Engineer: The target is a DUF2845 domain-containing protein from Pseudomonadaceae: MQLTRNAVTLLVTAVLAVINTSAYASMRCSNGIISEGDSTLVVLDKCGEPASSQTIPPVIGANGLPQNNSVTIENWVYGPDNGASRYLKFIDGKLVKIETRR

The starting antibody Fv, with heavy (HC) and light (LC) chains each numbered sequentially, is: VH: EVQLVESGGGLVQPGGSLRLSCAASGFTFSIYRMNWVRQAPGKGLEWVGQIMNKGNSYTTHYAESVKGRFTISRDDSKNSLYLQMNSLKTEDTAVYYCARLGYSERFPAYWGQGTTVTVSS VL: DIVMTQTPLSLSVTPGQPASISCKSSQSLSGELFNPHFNWVLQKPGQSPQRLIYEVSNRDSGVPDRFSGSGSGTDFTLKISRVEAEDVGVYYCMQYYGLYTFGQGTKLEIK

The two are predicted to dock like this:
């Protein structure tokens, strides 16, 4: 999904909208729409249990603790539906990417 | 409190048919896949099949031992899971469990109490 | 289909002693970069089954820390460091890498 970058031309509202208009991918699920930034719990509530999932844990350093800037990655797959599947990527429990693949 | 309650078990002759129901409560039924698991008398657990959630197009999968004879369906508006069993054989005699099998903390497991199906002449 | 083979099928243990149950799968249960799709399930006498350990080594809520799971690839082990009377029942391994299959079960009894 694209951020809706509508040509809203109201002076103050347009400036505030431009300041806050980051392009957010979104996806319609059975119980609502999810968007980038949503937590795994929100996505579960709206889209349900994925068909498959994968968790990639943080890289663990020699001291037994996560290395700096290491994150937990989760990949969730929904579908196929009419030959298309949706691939959702979470970083530390926040949705960062929605991709449709055929 | 999560509850899964099976019903519809009973005695049936070989070649007959029977339909099991499972009533779910205490969770949002429509977002989870659901499974049937059976246990023959004195034997271990055997997975029978699953039905996926709406988000995964309600796709069904079956164990080879029941494929073509059993059909799993669900009605999300009634929080209900069903198992239609046709062409029953004596080896289908078992307690049938309705289950969310779960595979992680995010997807916890729950099992019903089971309903007994006896296939004999 | 992925076949799960448990050993032993029956285990009789003096209270306070350790117990170990092995489960082998006919093919690897791991994806390239994540935990094996493998659980342990316990069925206590007269009860419905309940999940005990998920993703090889993670105890479910309420499971005592005397239970531990380990393994990778095709070989998995459940250990009970000190068996107690409440541990009696049948233990099943379960894979969910390709659909679902259970092992034959290991019946744990107290001597």
């Amino acid at each position: 999904m694209q951020l809706t970058r509508n040509a809203v031309t109201l002076l103050v509202t347009a400036v505030l909208a431009v300041i806050n208009t980051s392009a957010y991918a979104s996806m319609r699920c059975s119980n609502g729409i999810i968007s980038e930034g949503d937590s795994t719990l929100v996505v579960l509530d709206k889209c349900g249990e994925p068909a498959s999932s994968q968790t990639i844990p943080p890289v663990i350093g020699a001291n037994g603790l996560p290395q700096n800037n290491s994150v937990t990655i989760e990949n969730w797959v929904y579908g196929p539906d009419n030959g298309a599947s949706r691939y959702l990527k979470f970083i530390d429990g926040k949705l960062v990417k929605i991709e449709t693949r055929r | 409190e999560v509850q899964l309650v099976e019903s519809g078990g009973g005695l049936v002759q070989p070649g007959g048919s029977l339909r099991l129901s499972c009533a779910a409560s205490g969770f949002t039924f429509s977002i989870y896949r659901m499974n049937w698991v059976r246990q023959a008398p004195g034997k271990g657990l055997e997975w029978v099949g699953q039905i996926m959630n709406k988000g995964n197009s309600y796709t069904t999968h079956y164990a080879e031992s029941v494929k073509g004879r059993f059909t799993i369906s669900r009605d999300d508006s009634k929080n209900s899971l069903y198992l239609q069993m046709n062409s029953l054989k004596t080896e289908d005699t078992a307690v049938y469990y309705c289950a969310r099998l779960g595979y992680s903390e995010r997807f916890p497991a729950y099992w019903g109490q089971g309903t007994t199906v006896t296939v004999s002449s | 289909d992925i076949v799960m083979t448990q050993t032993p099928l029956s285990l009789s243990v003096t209270p306070g002693q350790p117990a170990s149950i092995s489960c082998k799968s006919s093919q690897s249960l791991s994806g390239e970069l994540f935990n094996p799709h493998f659980n342990w399930v316990l069925q206590k006498p007269g009860q419905s089954p309940q999940r005990l350990i998920y993703e090889v080594s993670n105890r479910d809520s309420g499971v005592p820390d005397r239970f531990s799971g380990s393994g990778s690839g095709t070989d998995f082990t459940l250990k009970i460091s000190r068996v107690e009377a409440e541990d009696v029942g049948v233990y099943y391994c379960m894979q969910y890498y390709g659909l679902y299959t259970f092992g034959q079960g290991t019946k744990l009894e107290i001597k």

Analyst: All structures and binding changes here are predictions, not measurements.

Engineer: What comes of HC Ser57 to Gly in CDR-H2 with HC Phe107 to Asp in CDR-H3?

Analyst: Predicted binding is weaker. HC Ser57 only grazes target Asp81, while HC Phe107 rests against target Leu44, Glu49 and Pro50. A carboxylate probably suits that partly greasy, partly acidic patch poorly, but no reliable pose emerges.

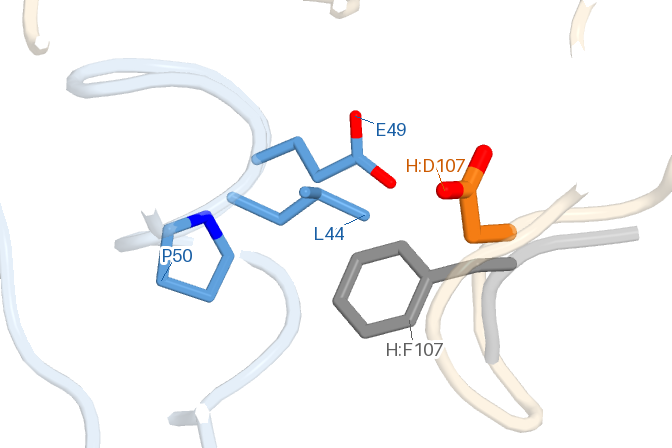
HC Phe107 (gray) to Asp (orange), with target Leu44, Glu49 and Pro50 in blue. Dashes in these pictures mark polar contacts in a single prediction; the description keeps to bonds found in a majority of the models.

Engineer: And HC Ile31 to Gln in CDR-H1 with LC Leu33 to Thr in CDR-L1?

Analyst: That ranks lower than the start. HC Ile31 covers target Leu44 and Gly48, and LC Leu33 brushes target Gln54 and Ile56. Polar replacements may sacrifice hydrophobic contact, though their placement is uncertain.

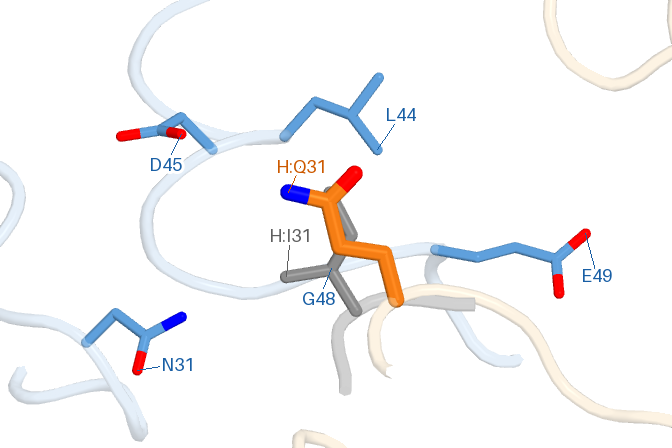
HC Ile31 to Gln, near target Leu44, Gly48 and Glu49.

Engineer: What about HC Arg33 to Asn in CDR-H1 with LC Leu33 to Phe?

Analyst: Computed binding goes up, making this the best design so far. HC Asn33 gives up the salt bridge to target Glu49 but keeps its backbone hydrogen bond there. LC Phe33 reaches target Tyr87, and HC Tyr103 gains target Glu49 and Ala51, so new packing may outweigh the lost charge pair.

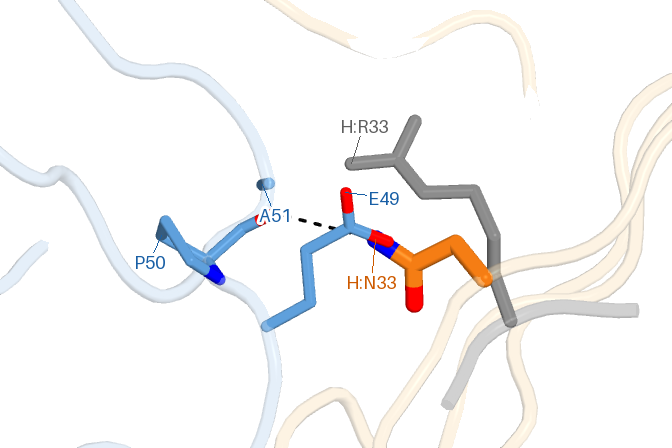
HC Arg33 to Asn, beside target Glu49, Pro50 and Ala51.

Engineer: On that design, HC Asn53 to Asp in CDR-H2 and HC Ser104 to Arg in CDR-H3?

Analyst: Predicted binding is far weaker, with no dependable pose. HC Asn53 hydrogen-bonds to the backbone of target Glu49, and HC Ser104 to target Thr55. Aspartate lacks asparagine's donor group, and arginine may be too bulky.

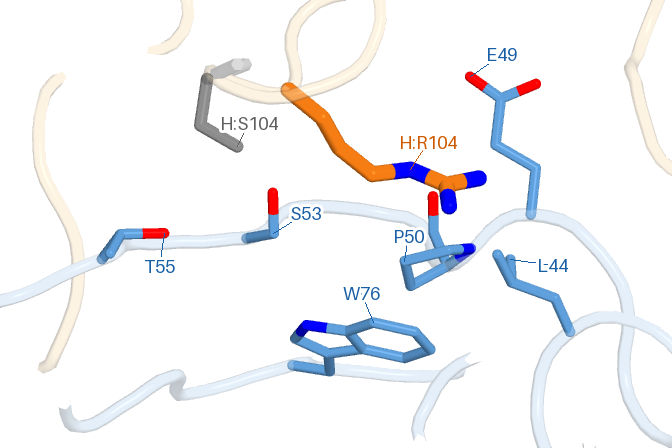
HC Ser104 to Arg, with target Ser53, Thr55 and Trp76.

Engineer: Suppose we combine HC Asn53 to Arg, HC Lys54 to Leu, HC Asn56 to Lys and LC Phe33 to Tyr?

Analyst: The design ranks far lower and cannot be placed confidently. Both asparagines bond to target Glu49's backbone, HC Lys54 lies against target Ser30, and LC Phe33 against target Tyr87. Long charged replacements may break those short polar links, but no edit is isolated.

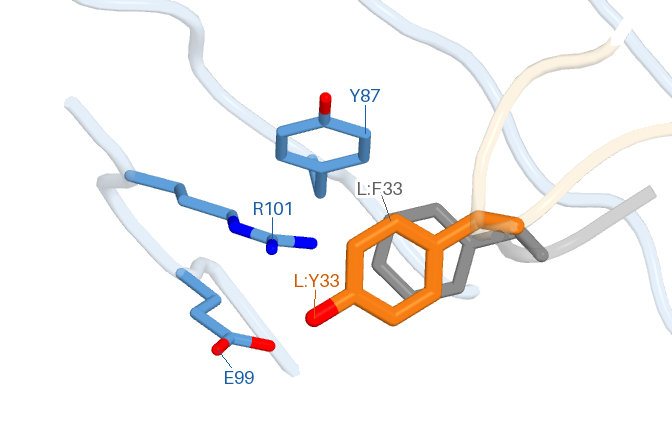
LC Phe33 to Tyr, near target Tyr87, Glu99 and Arg101.

Engineer: How do HC Arg106 to Tyr in CDR-H3 and LC Asn35 to Pro in CDR-L1 fare?

Analyst: The pair is predicted to be harmful. Tyrosine trades a salt bridge with target Glu74 for a hydrogen bond and loses target Trp76, suggesting that positive charge matters here. LC position 35 moves from skimming target Gln54 to contacting target Thr55.

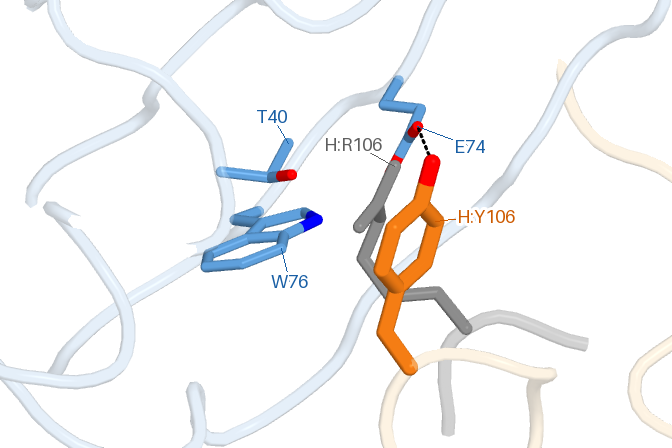
HC Arg106 to Tyr, with target Thr40, Glu74 and Trp76.

Engineer: And HC Tyr103 to Leu in CDR-H3 with LC His37 to Lys in CDR-L1?

Analyst: Predicted binding is stronger, and both edits are kept. Lysine hydrogen-bonds to the backbone of target Ser53, which histidine hardly reaches. Leucine loses tyrosine's contacts along target Glu49 and Ala51 to Ser53, so the contacts explain the gain only partly.

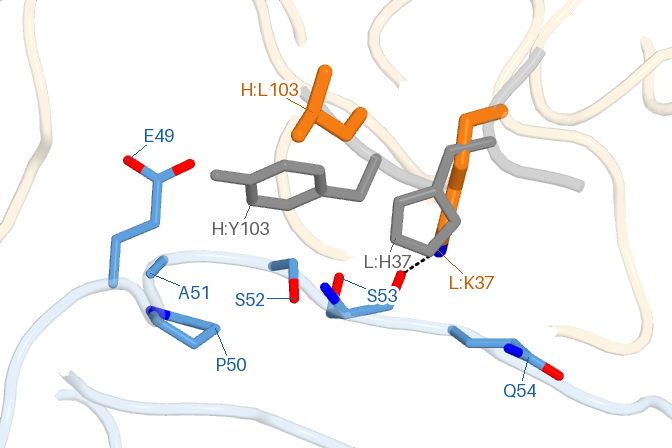
HC Tyr103 to Leu and LC His37 to Lys, along target Glu49 to Gln54.

Engineer: What happens with HC Asn53 to Ser and LC Phe34 to Ser?

Analyst: Computed binding goes down. HC Ser53 loses the bond to target Glu49. LC Ser34 bonds to target Gln54 but lacks the ring's packing against target Ile56, a plausible cost of shrinking it.

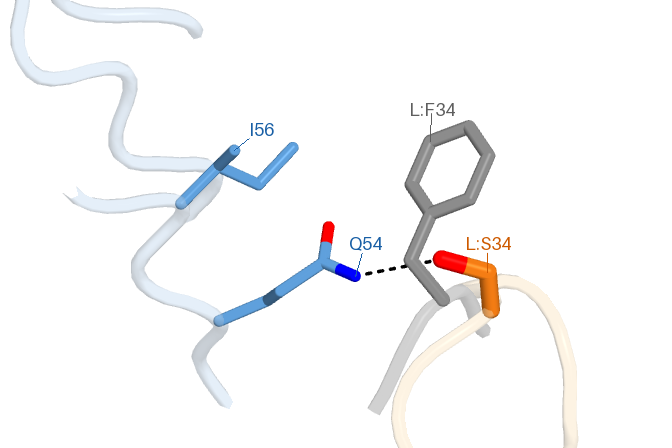
LC Phe34 to Ser, beside target Gln54 and Ile56.

Engineer: And HC Asn53 to Ser paired with HC Ile31 to Val?

Analyst: That is predicted to be harmless, ranking about level, and is not kept. Valine preserves isoleucine's contact with target Leu44 and backbone bond to target Glu49. Serine again drops its bond, while LC Glu32 gains a salt bridge to target Arg101. This hints that losing LC Phe34 drives the previous result.

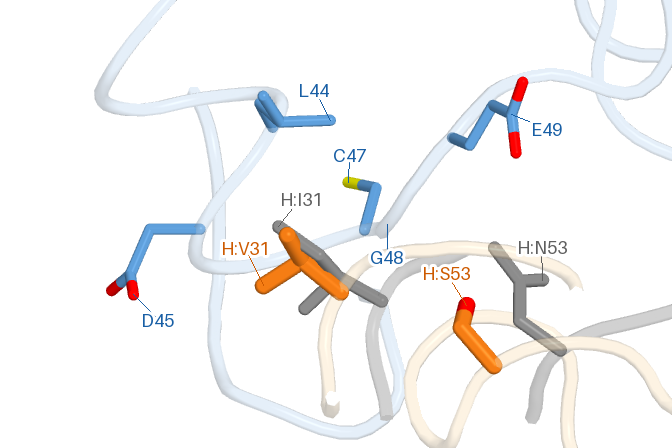
HC Ile31 to Val and HC Asn53 to Ser, near target Leu44, Asp45 and Glu49.

Engineer: What of HC Asn56 to Trp, HC Ser57 to Lys, HC Arg106 to His and LC Glu32 to Tyr?

Analyst: Computed binding falls sharply, leaving no trustworthy pose. The edits remove the side chains linking HC Asn56 to the backbones of target Glu49 and Gly79, and HC Arg106 to target Glu74. Either loss could matter; the other two positions have little contact to lose.

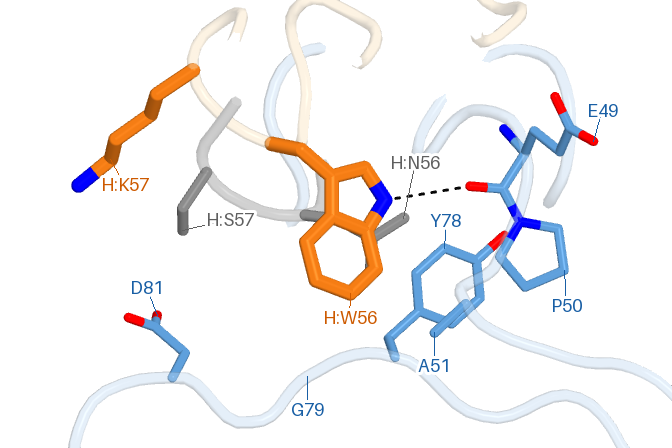
HC Asn56 to Trp and HC Ser57 to Lys, near target Glu49, Gly79 and Asp81.

Engineer: How about HC Ile31 to Val, HC Asn53 to Ser, HC Ser57 to Gly and LC Gly31 to Asp?

Analyst: This ranks higher and becomes the best design so far. The backbones of HC Gly55 and Gly57 now bond to target Ser30, perhaps because glycine lets the loop settle closer. LC Asp31 adds a hydrogen bond to target Tyr87. Since the first two edits are neutral as a pair, the gain probably involves one or both of the others.

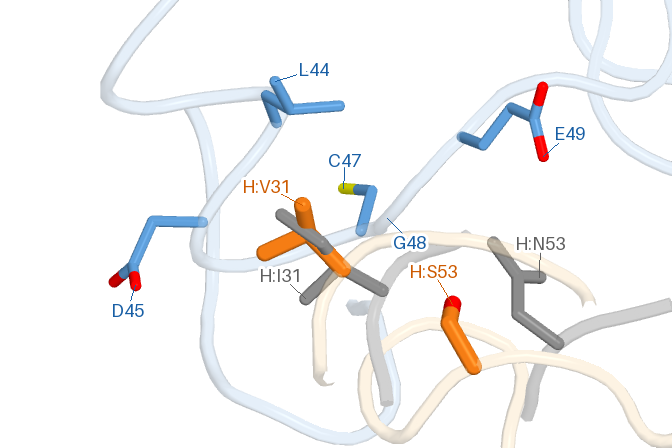
HC Ile31 to Val and HC Asn53 to Ser, with target Leu44, Cys47 and Glu49.

Engineer: From there, HC Gly57 to Ser, HC Leu103 to Phe, HC Phe107 to Leu and LC Phe33 to Gly?

Analyst: Predicted binding is weaker, and the pose moves. HC Leu107 retains only target Leu44 from the ring's broad footprint, and HC Phe103 covers less than leucine. LC Gly33 loses target Tyr87 and Arg101, and HC Ser57 bonds to target Pro80 instead of Ser30. Reduced packing is a likely cause.

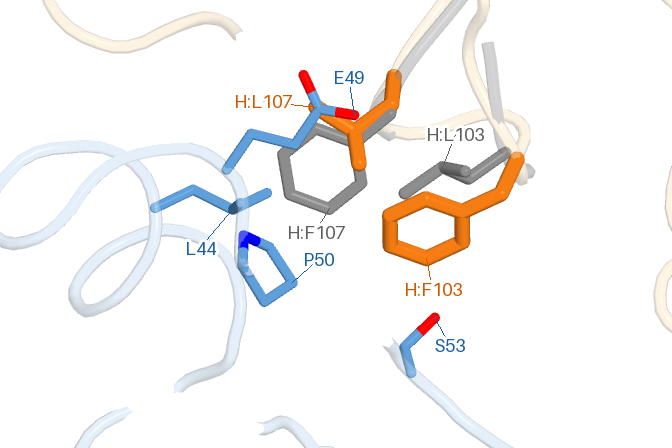
HC Leu103 to Phe and HC Phe107 to Leu near target Leu44 and Pro50, with the old binder laid onto the new pose.

Engineer: What do HC Ser53 to Tyr and HC Lys54 to Asn do?

Analyst: They are predicted to be very harmful. Tyrosine gains packing against target Cys47 and Gly48, but HC position 54 loses target Asn31, and HC Gly55 and Asn56 lose their bonds to the target backbone. The ring may be prying the loop away.

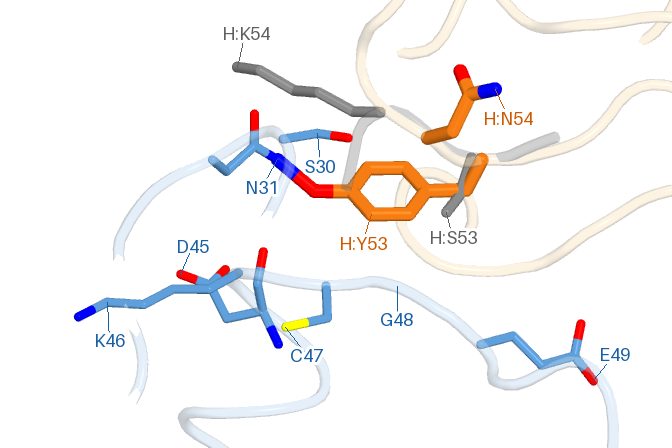
HC Ser53 to Tyr and HC Lys54 to Asn, near target Ser30, Asn31 and Cys47.

Engineer: And reverting HC Asn33 to Arg and HC Gly57 to Ser?

Analyst: That ranks far lower. Arginine restores the salt bridge to target Glu49, yet CDR-H2 loses bonds to target Ser30 and Cys47. The loop's fit seems to count for more than that charge pair.

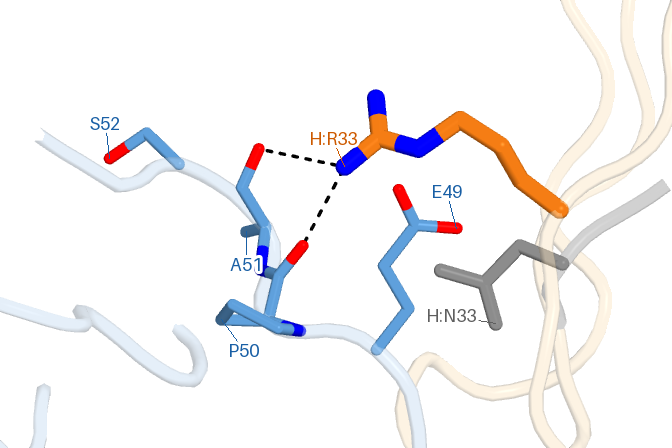
HC Asn33 to Arg, along target Glu49 to Ser52.

Engineer: What follows from HC Phe107 to Ile with LC Lys37 to Tyr?

Analyst: Predicted binding is much weaker, and the pose is unresolved. Isoleucine probably cannot span target Leu44, Pro50 and Trp76 as the flat ring does, and tyrosine may forfeit lysine's hydrogen bond to target Ser52.

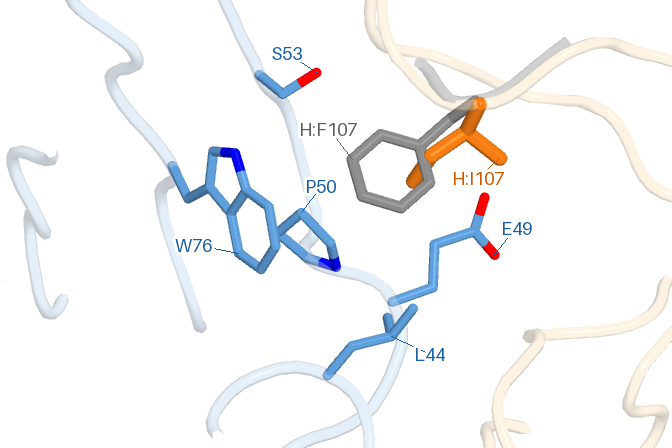
HC Phe107 to Ile near target Leu44, Pro50 and Trp76, with the variant laid onto the earlier pose.

Engineer: And LC Asp31 to Ser with LC Glu55 to Lys in CDR-L2?

Analyst: Computed binding goes down steeply. Serine loses the bond to target Tyr87, while LC position 55 stays peripheral. The binder shifts and CDR-H2 loses contacts with target Ser30 and Asn31, though which edit causes this is unclear.

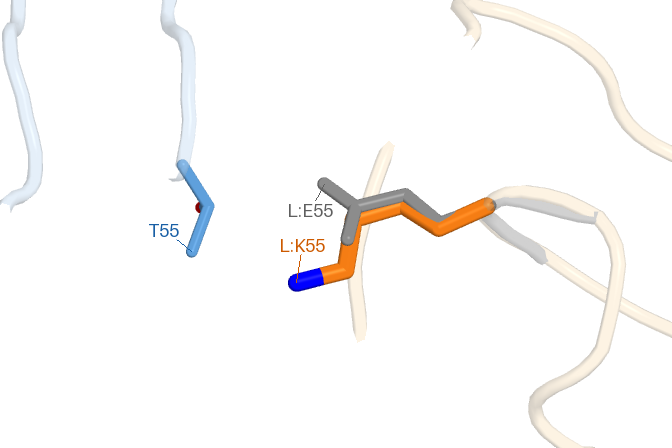
LC Glu55 to Lys near target Thr55, with the old binder laid onto the new pose.

Engineer: Which design is best overall?

Analyst: The one carrying HC Val31, Asn33, Ser53, Gly57 and Leu103 with LC Asp31, Phe33 and Lys37. It ranks far higher than the start, with a moderately confident predicted interface: VH: EVQLVESGGGLVQPGGSLRLSCAASGFTFSVYNMNWVRQAPGKGLEWVGQIMSKGNGYTTHYAESVKGRFTISRDDSKNSLYLQMNSLKTEDTAVYYCARLGLSERFPAYWGQGTTVTVSS VL: DIVMTQTPLSLSVTPGQPASISCKSSQSLSDEFFNPKFNWVLQKPGQSPQRLIYEVSNRDSGVPDRFSGSGSGTDFTLKISRVEAEDVGVYYCMQYYGLYTFGQGTKLEIK

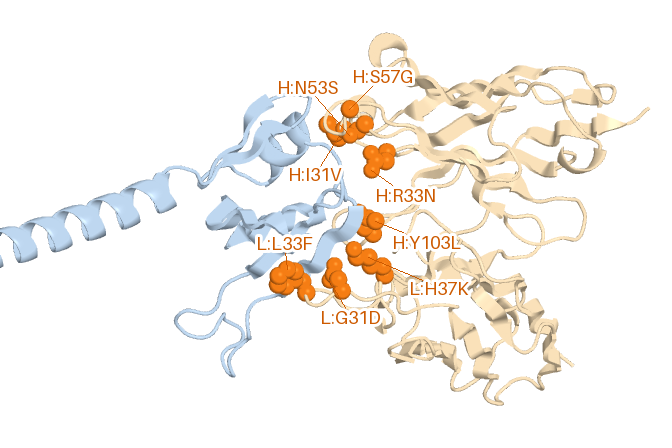
The final complex, with the target pale blue, the binder pale orange and changed side chains as orange spheres.

Engineer: What does this target want from a binder?

Analyst: The predictions favor an aromatic ring at HC 107 over target Leu44, Pro50 and Trp76, leucine at HC 103, and arginine at HC 106 against target Glu74. They favor a hydrophobic HC 31 on target Leu44, and a compact CDR-H2 whose HC Asn56 and glycines hydrogen-bond to the target. On the LC, they favor Asp31, Phe33 and Phe34 around target Tyr87, and Lys37 reaching target Ser52.

They disfavor bulky replacements in CDR-H2, removing those phenylalanines, and restoring HC Arg33 just for its salt bridge. Because the edits come in groups, each single-position preference remains an inference.